Student: One arginine catches my eye on this target, the bacterial toxin HipA. It sits on a loop, and three of the binder's side chains reach it: an aspartate, a tyrosine and a histidine. The binder is a nanobody, and I number both proteins sequentially along the chains as shown.
Target sequence: MKKAKVFNFGNYTGELTEIEKGKKYQFNYSDEYNGSPISLTLPINQREYAFDEFPPFFEGLLPEGIQLDALLRKTKIDRNDFFSILIITGKDLVGSVTVEKAE
Starting binder sequence: QVQLQESGGGLVQPGGSLRLSCTASESISSIFDIGWYRQISGKERELVARIYIRLDSTDYSDSVKGRFTITRDNTKNTVYLQMNSLKRGDTAVYYCNAYFRGGGLHLEIWGQGTQVTVSS

Folding the sequences together gives this model.
Amino acid sequence: MKKAKVFNFGNYTGELTEIEKGKKYQFNYSDEYNGSPISLTLPINQREYAFDEFPPFFEGLLPEGIQLDALLRKTKIDRNDFFSILIITGKDLVGSVTVEKAE
Amino acid sequence: QVQLQESGGGLVQPGGSLRLSCTASESISSIFDIGWYRQISGKERELVARIYIRLDSTDYSDSVKGRFTITRDNTKNTVYLQMNSLKRGDTAVYYCNAYFRGGGLHLEIWGQGTQVTVSS
């Protein structure tokens, strides 16, 4: 299993877990988090979210176009390994959310 | 499922022009990027030109910059490659290529290819 720490506006918000690559993911809000949700589709009064695919909100944060092409060529990461792409680009995402590798 | 149909290839003299067309079976707006690769005999496929749909931006290989122009017509789900000032070195099979989202993945589709021959 691979895990990532998720921050919103620089505040620790929760954890994204890759349970099974391409098939099972989970996002959990931290028990202490009471700020804005990371997405309107993920309100904070529900603390745990399960997905049968890489979560669309996080997929929407990934690089596109020439930037993605250059990254994939440099790193040899598969275009569909969204979790790994998210980790590598996690400090430079668009919007208020950042992501760091966890253990 | 997305399918790509190319047309417009053929025989042309050096210095001439051709326009290739690639029509997608679904709306271009549901595609991440679409463009053209070519395969020169005995070599691997190489990028020619590409449109990144959501970014509304284009990329060209250095060998075709200033001579080739890629454009789109969303009403016809078609991408065009205008090829001007053609050289013998442009002789290749030209393939349309796209990425689209399906089943939570980015899926790649290739067309069948169209031959462009630059010869006198």

Tutor: That arginine is the target's R79, and it makes a good landmark. The binder's D33, in CDR1, forms a salt bridge with it; Y99, in CDR3, packs against it; and H106, also in CDR3, both hydrogen-bonds to it and packs on it. H106 also packs on the target's F82, hydrogen-bonds to E59, and uses its backbone to hydrogen-bond to N80. Nearby, the binder's R101 pairs with the target's acids E53 and E59, while L105 rests on N80. CDR2 covers the other side: Y52 packs on G65 and I66 and hydrogen-bonds to D69, R54 pairs with E64, L55 packs on E64, and D59 lies against I66. All of this, structures and binding effects alike, is computed and would need experiments to confirm it.

Student: Then start with the aspartate. Take D33N/L107G. D33 holds the salt bridge with the target's R79, and L107, in CDR3, has no steady contact with the target. What happens?

Tutor: This variant is predicted to weaken binding severely, so the parent stays as it was. The model no longer settles on a trustworthy placement, so there are no new contacts to read. Asparagine is polar but uncharged, so losing the charge pairing with R79 may contribute. With L107G made at the same time, the blame can't be assigned.

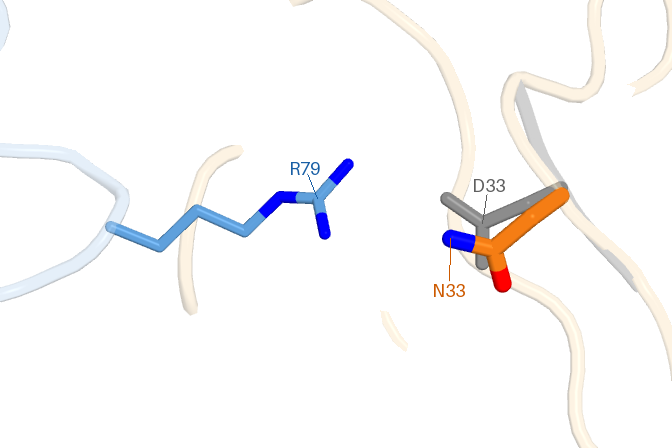
D33N laid onto the earlier design's pose, with the target's R79; the old side chain is gray, the new one orange and the target's residues blue. Dashes in these pictures mark polar contacts in a single prediction; some don't hold up in repeat predictions, and the text doesn't count them.

Student: Next is Y99W, a single mutation. The tyrosine packs on the target's R79. Does a bigger ring change anything?

Tutor: It is predicted to strengthen binding, a plain gain, and W99 enters the parent. The tryptophan packs on the same arginine. Its larger aromatic surface probably covers R79 more fully, and since this mutation was made alone, the gain belongs to it.

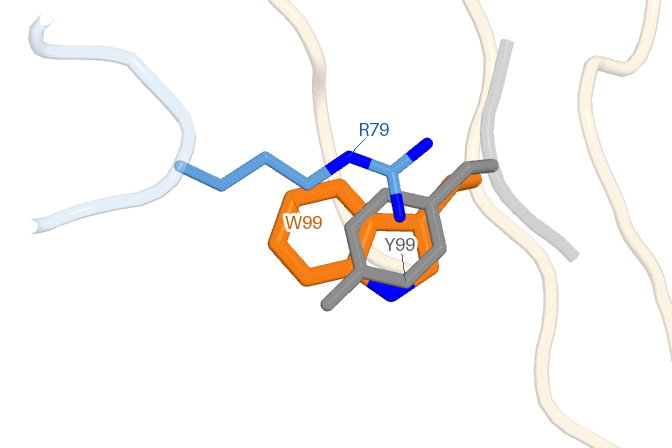
Y99W beside the target's R79.

Student: Now L55Y/W99D. In CDR2, L55 packs on the target's E64, and W99 is the new tryptophan on R79. An aspartate there could attract the arginine, couldn't it?

Tutor: In principle, yes, but the pair is computed to be highly unfavorable, and the parent is kept. No reliable binding pose emerges. Perhaps a small acid can't replace the broad aromatic surface on R79, though L55Y may share the responsibility.

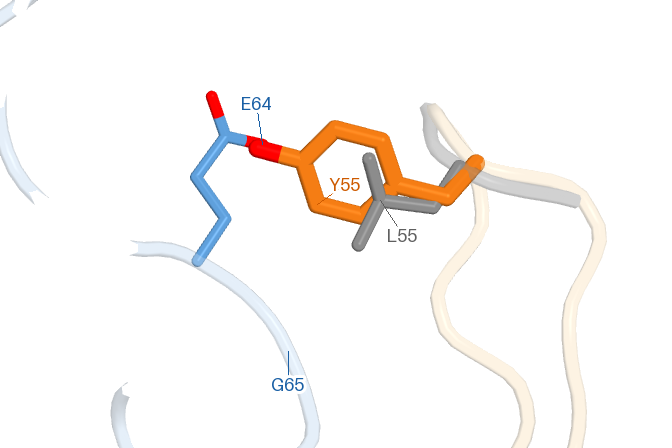
L55Y laid onto the earlier design's pose, with the target's E64 and G65.

Student: What about R101E/L105F? In this parent R101 makes its salt bridge with the target's E59, and L105 packs on N80.

Tutor: Binding is predicted to weaken by a large margin, and neither mutation is carried forward. The interface can't be modelled with confidence. R101E puts a negative charge where the target already has one, so repulsion is a likely part of the trouble. What L105F does on its own stays unknown.

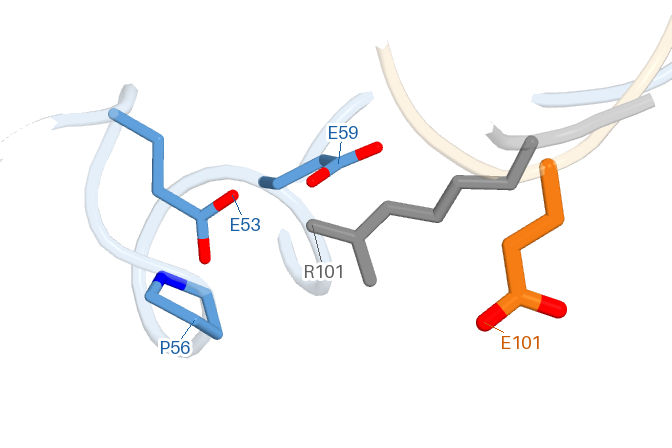
R101E laid onto the earlier design's pose, with the target's E53, P56 and E59.

Student: And W99H/L105G? That changes the tryptophan on R79 and the leucine on N80 together.

Tutor: The variant is computed to be far less favorable than the parent, which remains in place. Again the predicted pose can't be trusted. Both mutations trim side chains that pack on the target, so lost contact surface is a reasonable guess, but the two effects can't be separated.

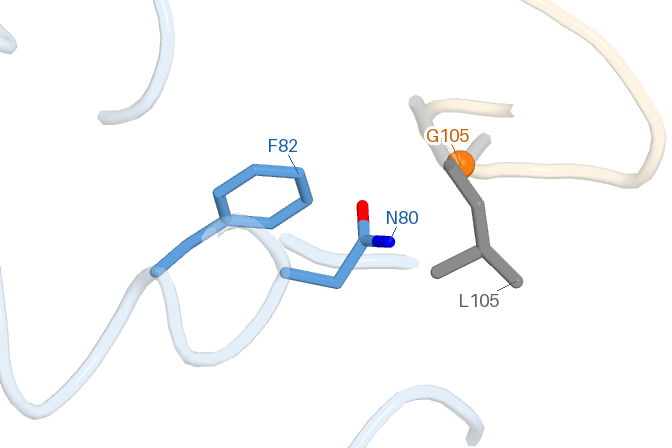
L105G laid onto the earlier design's pose, with the target's N80 and F82.

Student: Let me return to CDR1 with D33R/L55P. D33 pairs with the target's R79, and L55 packs on E64.

Tutor: That is predicted to weaken binding heavily, and the parent doesn't change. The model finds no dependable arrangement. D33R would set one arginine against another, exchanging attraction for repulsion. L55P also swaps a flexible side chain for a rigid one, so it could be contributing.

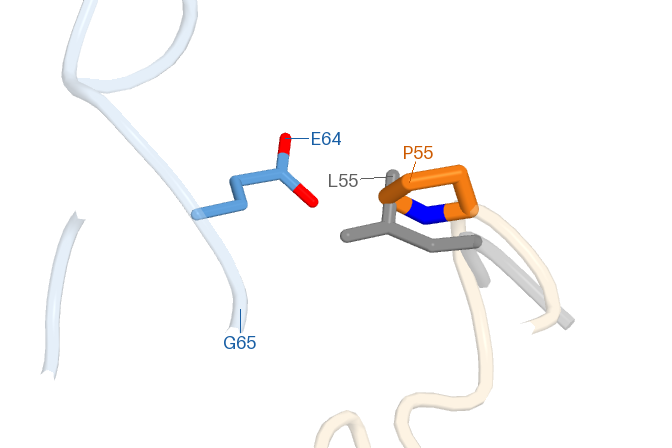
L55P laid onto the earlier design's pose, with the target's E64 and G65.

Student: Now two CDR2 positions, R50N/Y52N. R50 has no steady contact with the target. Y52 packs on G65, I66 and D69, and hydrogen-bonds to D69.

Tutor: The pair is computed to be strongly unfavorable, and the parent holds. No believable pose is left to describe. Asparagine at 52 lacks the tyrosine's ring, which may cost the packing on G65 and I66. R50N also removes a positive charge, and its share is unclear.

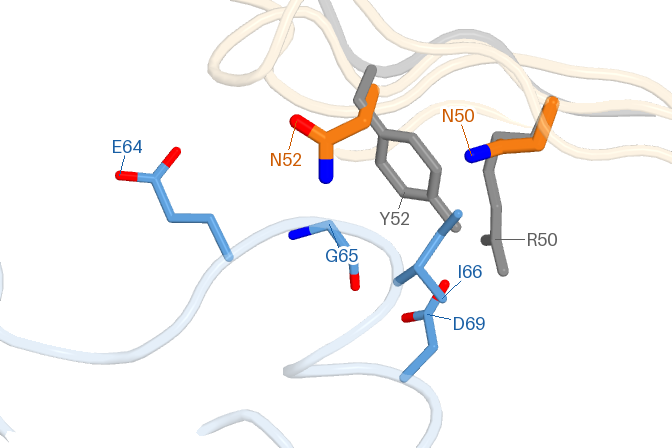
Y52N and R50N laid onto the earlier design's pose, with the target's E64, G65, I66 and D69.

Student: Suppose the ring stays and only its hydroxyl goes, as in Y52F/L55H. Y52 has that hydrogen bond to the target's D69, and L55 packs on E64.

Tutor: This one is predicted to leave binding about the same, so the parent isn't replaced. F52 still packs on G65 and I66 but loses its contacts with D69. H55 keeps its packing on E64 and adds a hydrogen bond to it, and the binder's R101 now packs on the target's E59. The loss and the gains may roughly cancel, although the two mutations weren't tested apart.

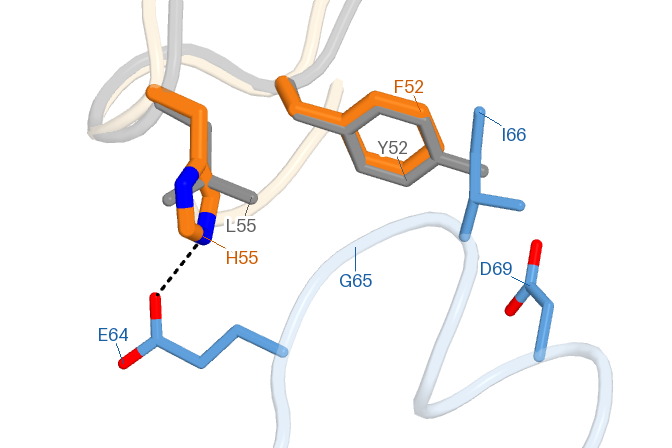
Y52F and L55H with the target's E64, G65, I66 and D69.

Student: Then R101A/H106L, in CDR3. R101 pairs with the target's E59. H106 hydrogen-bonds to E59 and R79, packs on R79 and F82, and has its backbone bond to N80.

Tutor: The computed effect is very unfavorable, and both mutations are dropped. The model can't place the binder with any certainty. Alanine has no charge to offer E59, and leucine has no polar group for hydrogen bonding, so lost polar contacts are a plausible cause. Either change could be the main one.

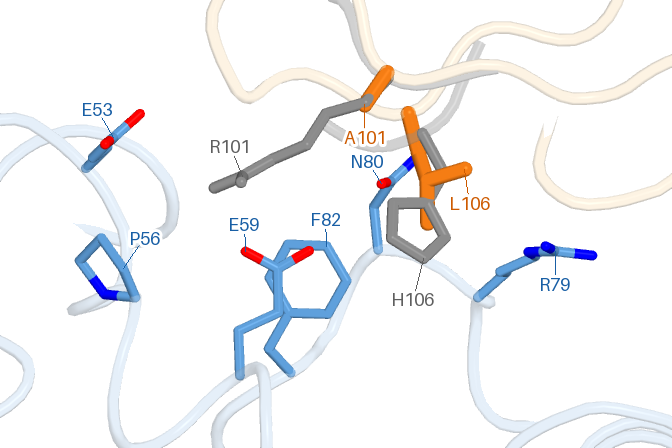
H106L and R101A laid onto the earlier design's pose, with the target's E53, P56, E59, R79, N80 and F82.

Student: What if the charge at 101 is kept, in D59N/R101K? The binder's D59 packs on the target's I66, and R101 has its salt bridge with the target's E59.

Tutor: That variant is predicted to strengthen binding, a plain improvement, and it becomes the parent. N59 still packs on I66, and K101 still pairs with E59. Meanwhile H106 loses its hydrogen bond to E59. The contacts don't show where the gain comes from, and it can't be credited to either mutation alone. They do suggest that lysine can do arginine's charge-pairing job here.

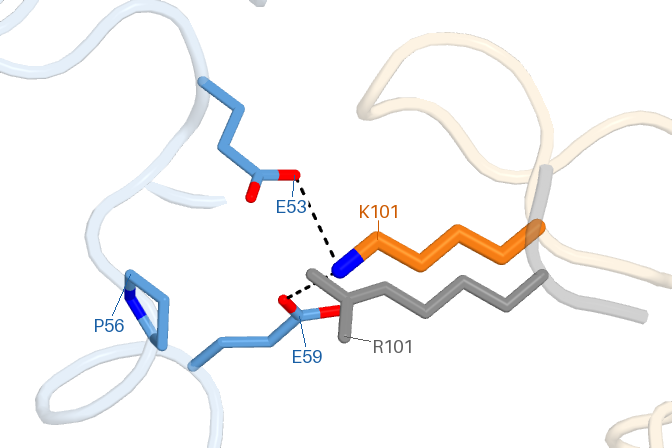
R101K with the target's E53, P56 and E59.

Student: Back to CDR2 with Y52N/R54A. Y52 has its packing on G65, I66 and D69 and its bond to D69. R54 now makes only slight contact with the target's E64.

Tutor: Binding is predicted to weaken greatly, and the parent survives unchanged. The modelled pose is too uncertain to interpret. Losing the ring at 52 is again a likely factor. R54A also removes a positive charge near an acid, so the case against Y52N isn't isolated.

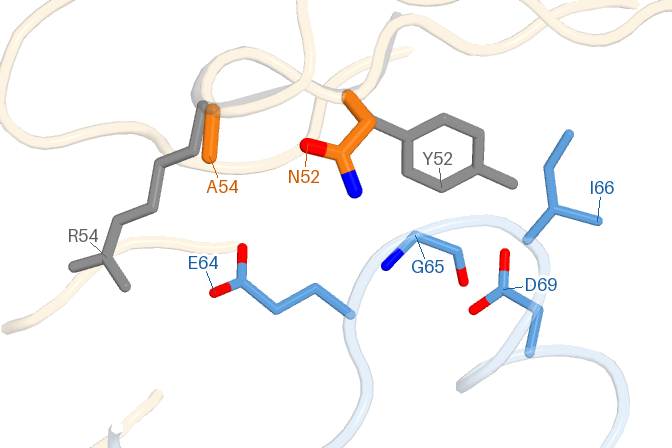
Y52N and R54A laid onto the earlier design's pose, with the target's E64, G65, I66 and D69.

Student: And Y52P/G103S? The tyrosine's contacts are the same as before, while G103, in CDR3, has no steady contact with the target.

Tutor: It is computed to be much less favorable, so the parent stands. No firm interface is predicted. Proline is small, rigid and not aromatic, so it can't supply the tyrosine's ring. G103S might matter too, through the shape of the loop.

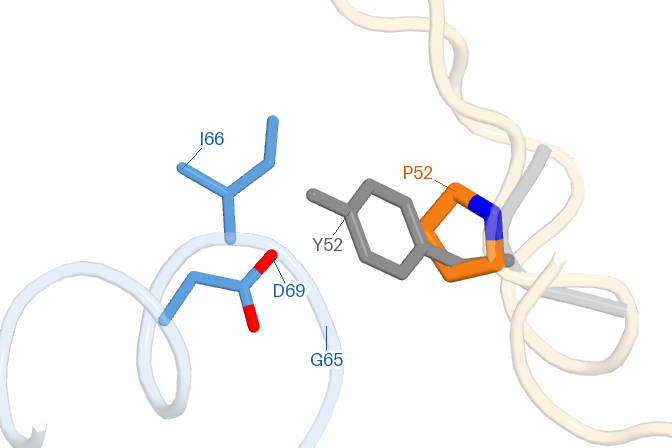
Y52P laid onto the earlier design's pose, with the target's G65, I66 and D69.

Student: How about Y52S/H106Y? Y52 is as before. H106 now hydrogen-bonds to R79, packs on R79 and F82, and keeps its backbone bond to N80.

Tutor: A large loss of binding is predicted, and neither mutation is kept. The model gives no pose worth reading closely. Serine has a hydroxyl but no ring, which again fits a need for aromatic surface at 52. H106Y keeps a ring but makes it bulkier, and its own effect stays hidden.

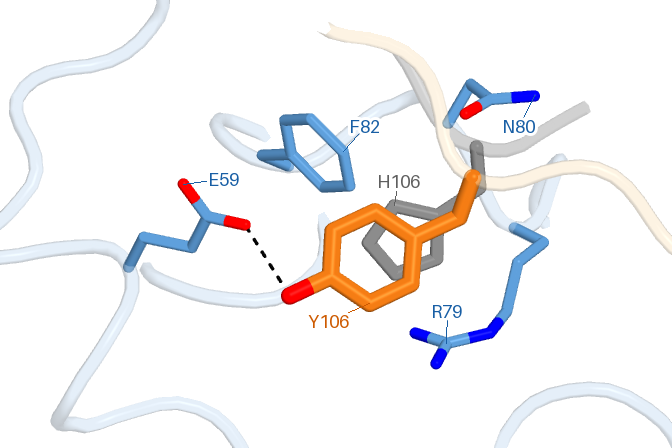
H106Y with the target's E59, R79, N80 and F82.

Student: W99Y/H106Q seems gentler. W99 packs on the target's R79, and H106 has the contacts you just heard.

Tutor: Even so, it is predicted to weaken binding by a wide margin, and the parent remains. Here the contacts look intact: Y99 packs on R79, and Q106 keeps the hydrogen bond to R79, the packing on R79 and F82, and the backbone bond to N80. So they don't explain the size of the drop. Tyrosine has the smaller ring and glutamine has none, which may hurt in ways a contact list misses.

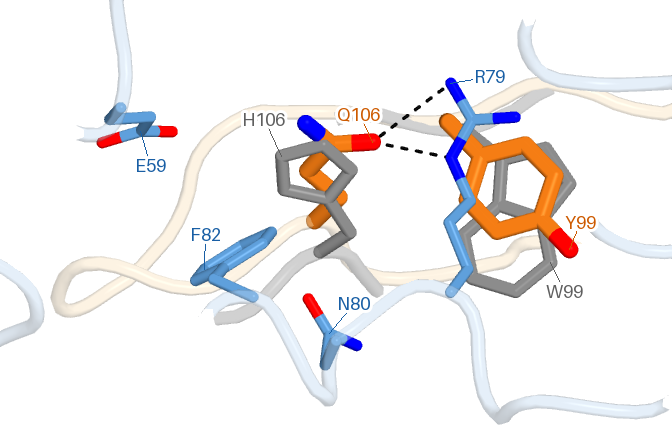
H106Q and W99Y with the target's E59, R79, N80 and F82.

Student: Try W99E by itself, then. A glutamate facing R79 sounds like a salt bridge waiting to form.

Tutor: The variant is computed to be highly unfavorable, and W99 stays in the parent. No settled pose appears, so no such salt bridge can be claimed. With nothing else changed, the loss belongs to this mutation. The likely reading is that an acid's charge doesn't make up for the missing aromatic surface.

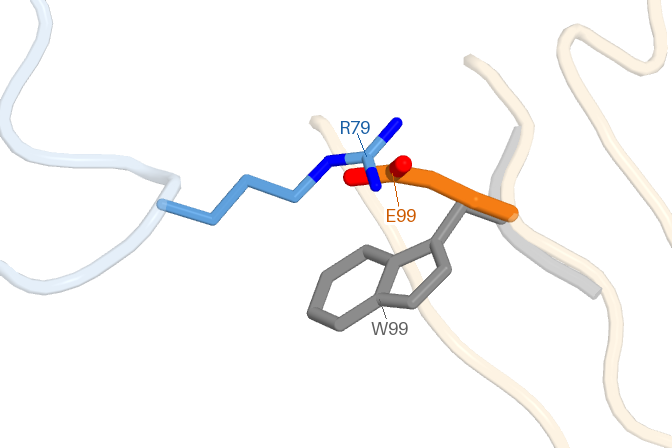
W99E laid onto the earlier design's pose, with the target's R79.

Student: D33S is also a single mutation. D33 has the salt bridge with the target's R79. Is it enough for the side chain to be small and polar?

Tutor: Apparently not: D33S is predicted to weaken binding severely, and the parent keeps its aspartate. The binder's placement becomes uncertain. Serine is polar but carries no charge, so the lost pairing with R79 is the simplest explanation, and this time no second mutation clouds it.

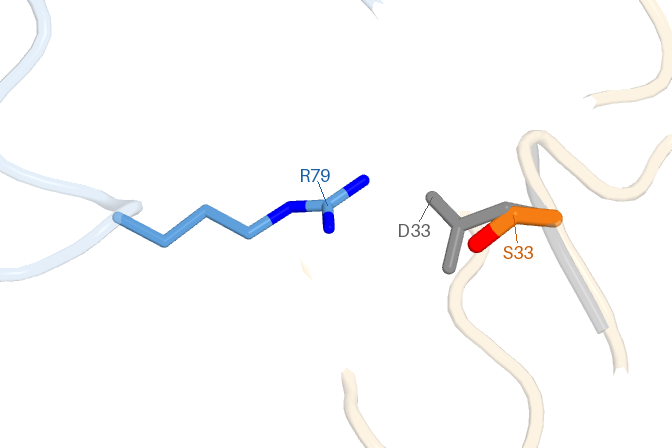
D33S laid onto the earlier design's pose, with the target's R79.

Student: Then H106D, alone. The histidine bonds to R79, packs on R79 and F82, and its backbone holds N80.

Tutor: This is computed to be far worse than the parent, which is retained. The binder shifts to a different pose, and D106 has no steady contact with the target. Aspartate is smaller and has no ring, so it probably can't replace the histidine's packing.

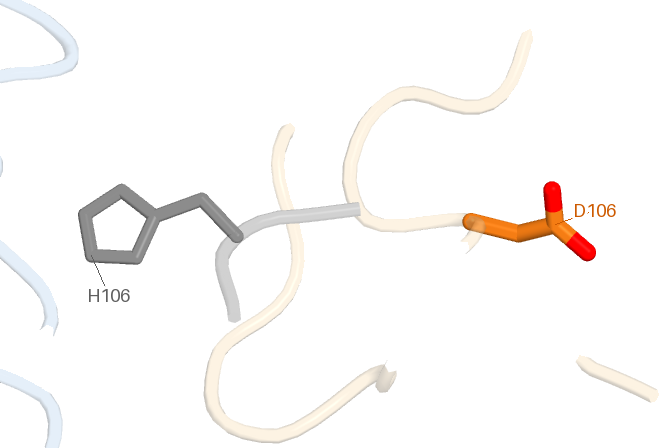
H106D, with the old binder laid onto the new pose; no target residue is close enough to be drawn.

Student: D33N/W99H brings back two mutations seen earlier in other company. Both old residues contact the target's R79.

Tutor: Together they are predicted to weaken binding drastically, and the parent isn't altered. Once more the pose can't be relied on. The pair removes a charge and shrinks an aromatic surface, both facing R79. Either could do harm, and this variant doesn't say which matters more.

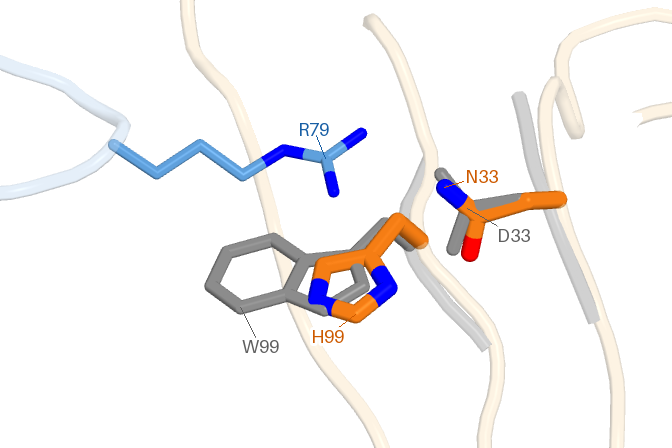
D33N and W99H laid onto the earlier design's pose, with the target's R79.

Student: Last, F32M/R50K. In the parent, F32, in CDR1, only grazes the target's R79, and R50, in CDR2, only grazes D69.

Tutor: The variant is predicted to strengthen binding, a plain gain, and it becomes the parent. M32 still just grazes R79, while K50 now forms a salt bridge with D69. That new charge pairing is the likeliest source, though K50 also sits close to R79, a like charge that may cost something. F32M can't be ruled out as a contributor.

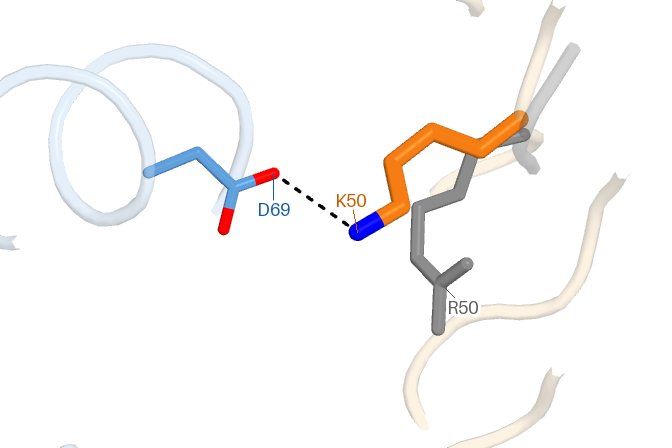
R50K with the target's D69.

Student: So which design finishes as the best?

Tutor: The last parent does. It carries F32M, R50K, D59N, Y99W and R101K, and it is predicted to bind far better than the starting design.
Final binder sequence: QVQLQESGGGLVQPGGSLRLSCTASESISSIMDIGWYRQISGKERELVAKIYIRLDSTNYSDSVKGRFTITRDNTKNTVYLQMNSLKRGDTAVYYCNAWFKGGGLHLEIWGQGTQVTVSS

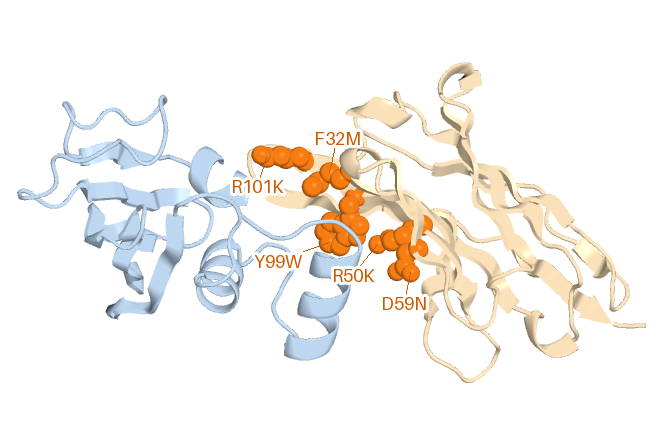
The whole final complex, with the target pale blue, the binder pale orange and the side chains that differ from the start as orange spheres.

Student: What does this target want from a binder, then?

Tutor: Around the target's R79, the predictions favor an acid at 33 and a large aromatic at 99. D33S and W99E each fail alone, and Y99W gains alone, so these are the firmest lessons. An acid at 99 is best avoided, even though it faces an arginine. At 106 they favor histidine, which meets R79 and F82. Aspartate fails there alone, while leucine, tyrosine and glutamine were tried only alongside other mutations.

Against the target's acids, the predictions favor positive charge. Lysine at 101 pairs with E59 and lysine at 50 pairs with D69, each in a variant that gained, though each came with a partner. R54 faces E64, but its importance is less certain. Glutamate at 101 is a poor bet, since it would meet a like charge.

At 52, an aromatic ring over G65 and I66 looks valuable. Asparagine, proline and serine all came with losses, while phenylalanine, paired with L55H, roughly held even. So the ring may matter more than the hydroxyl, though no variant tested 52 alone. Leucine at 55 and 105 and asparagine at 59 complete the contacts, on E64, N80 and I66, but their individual worth remains open.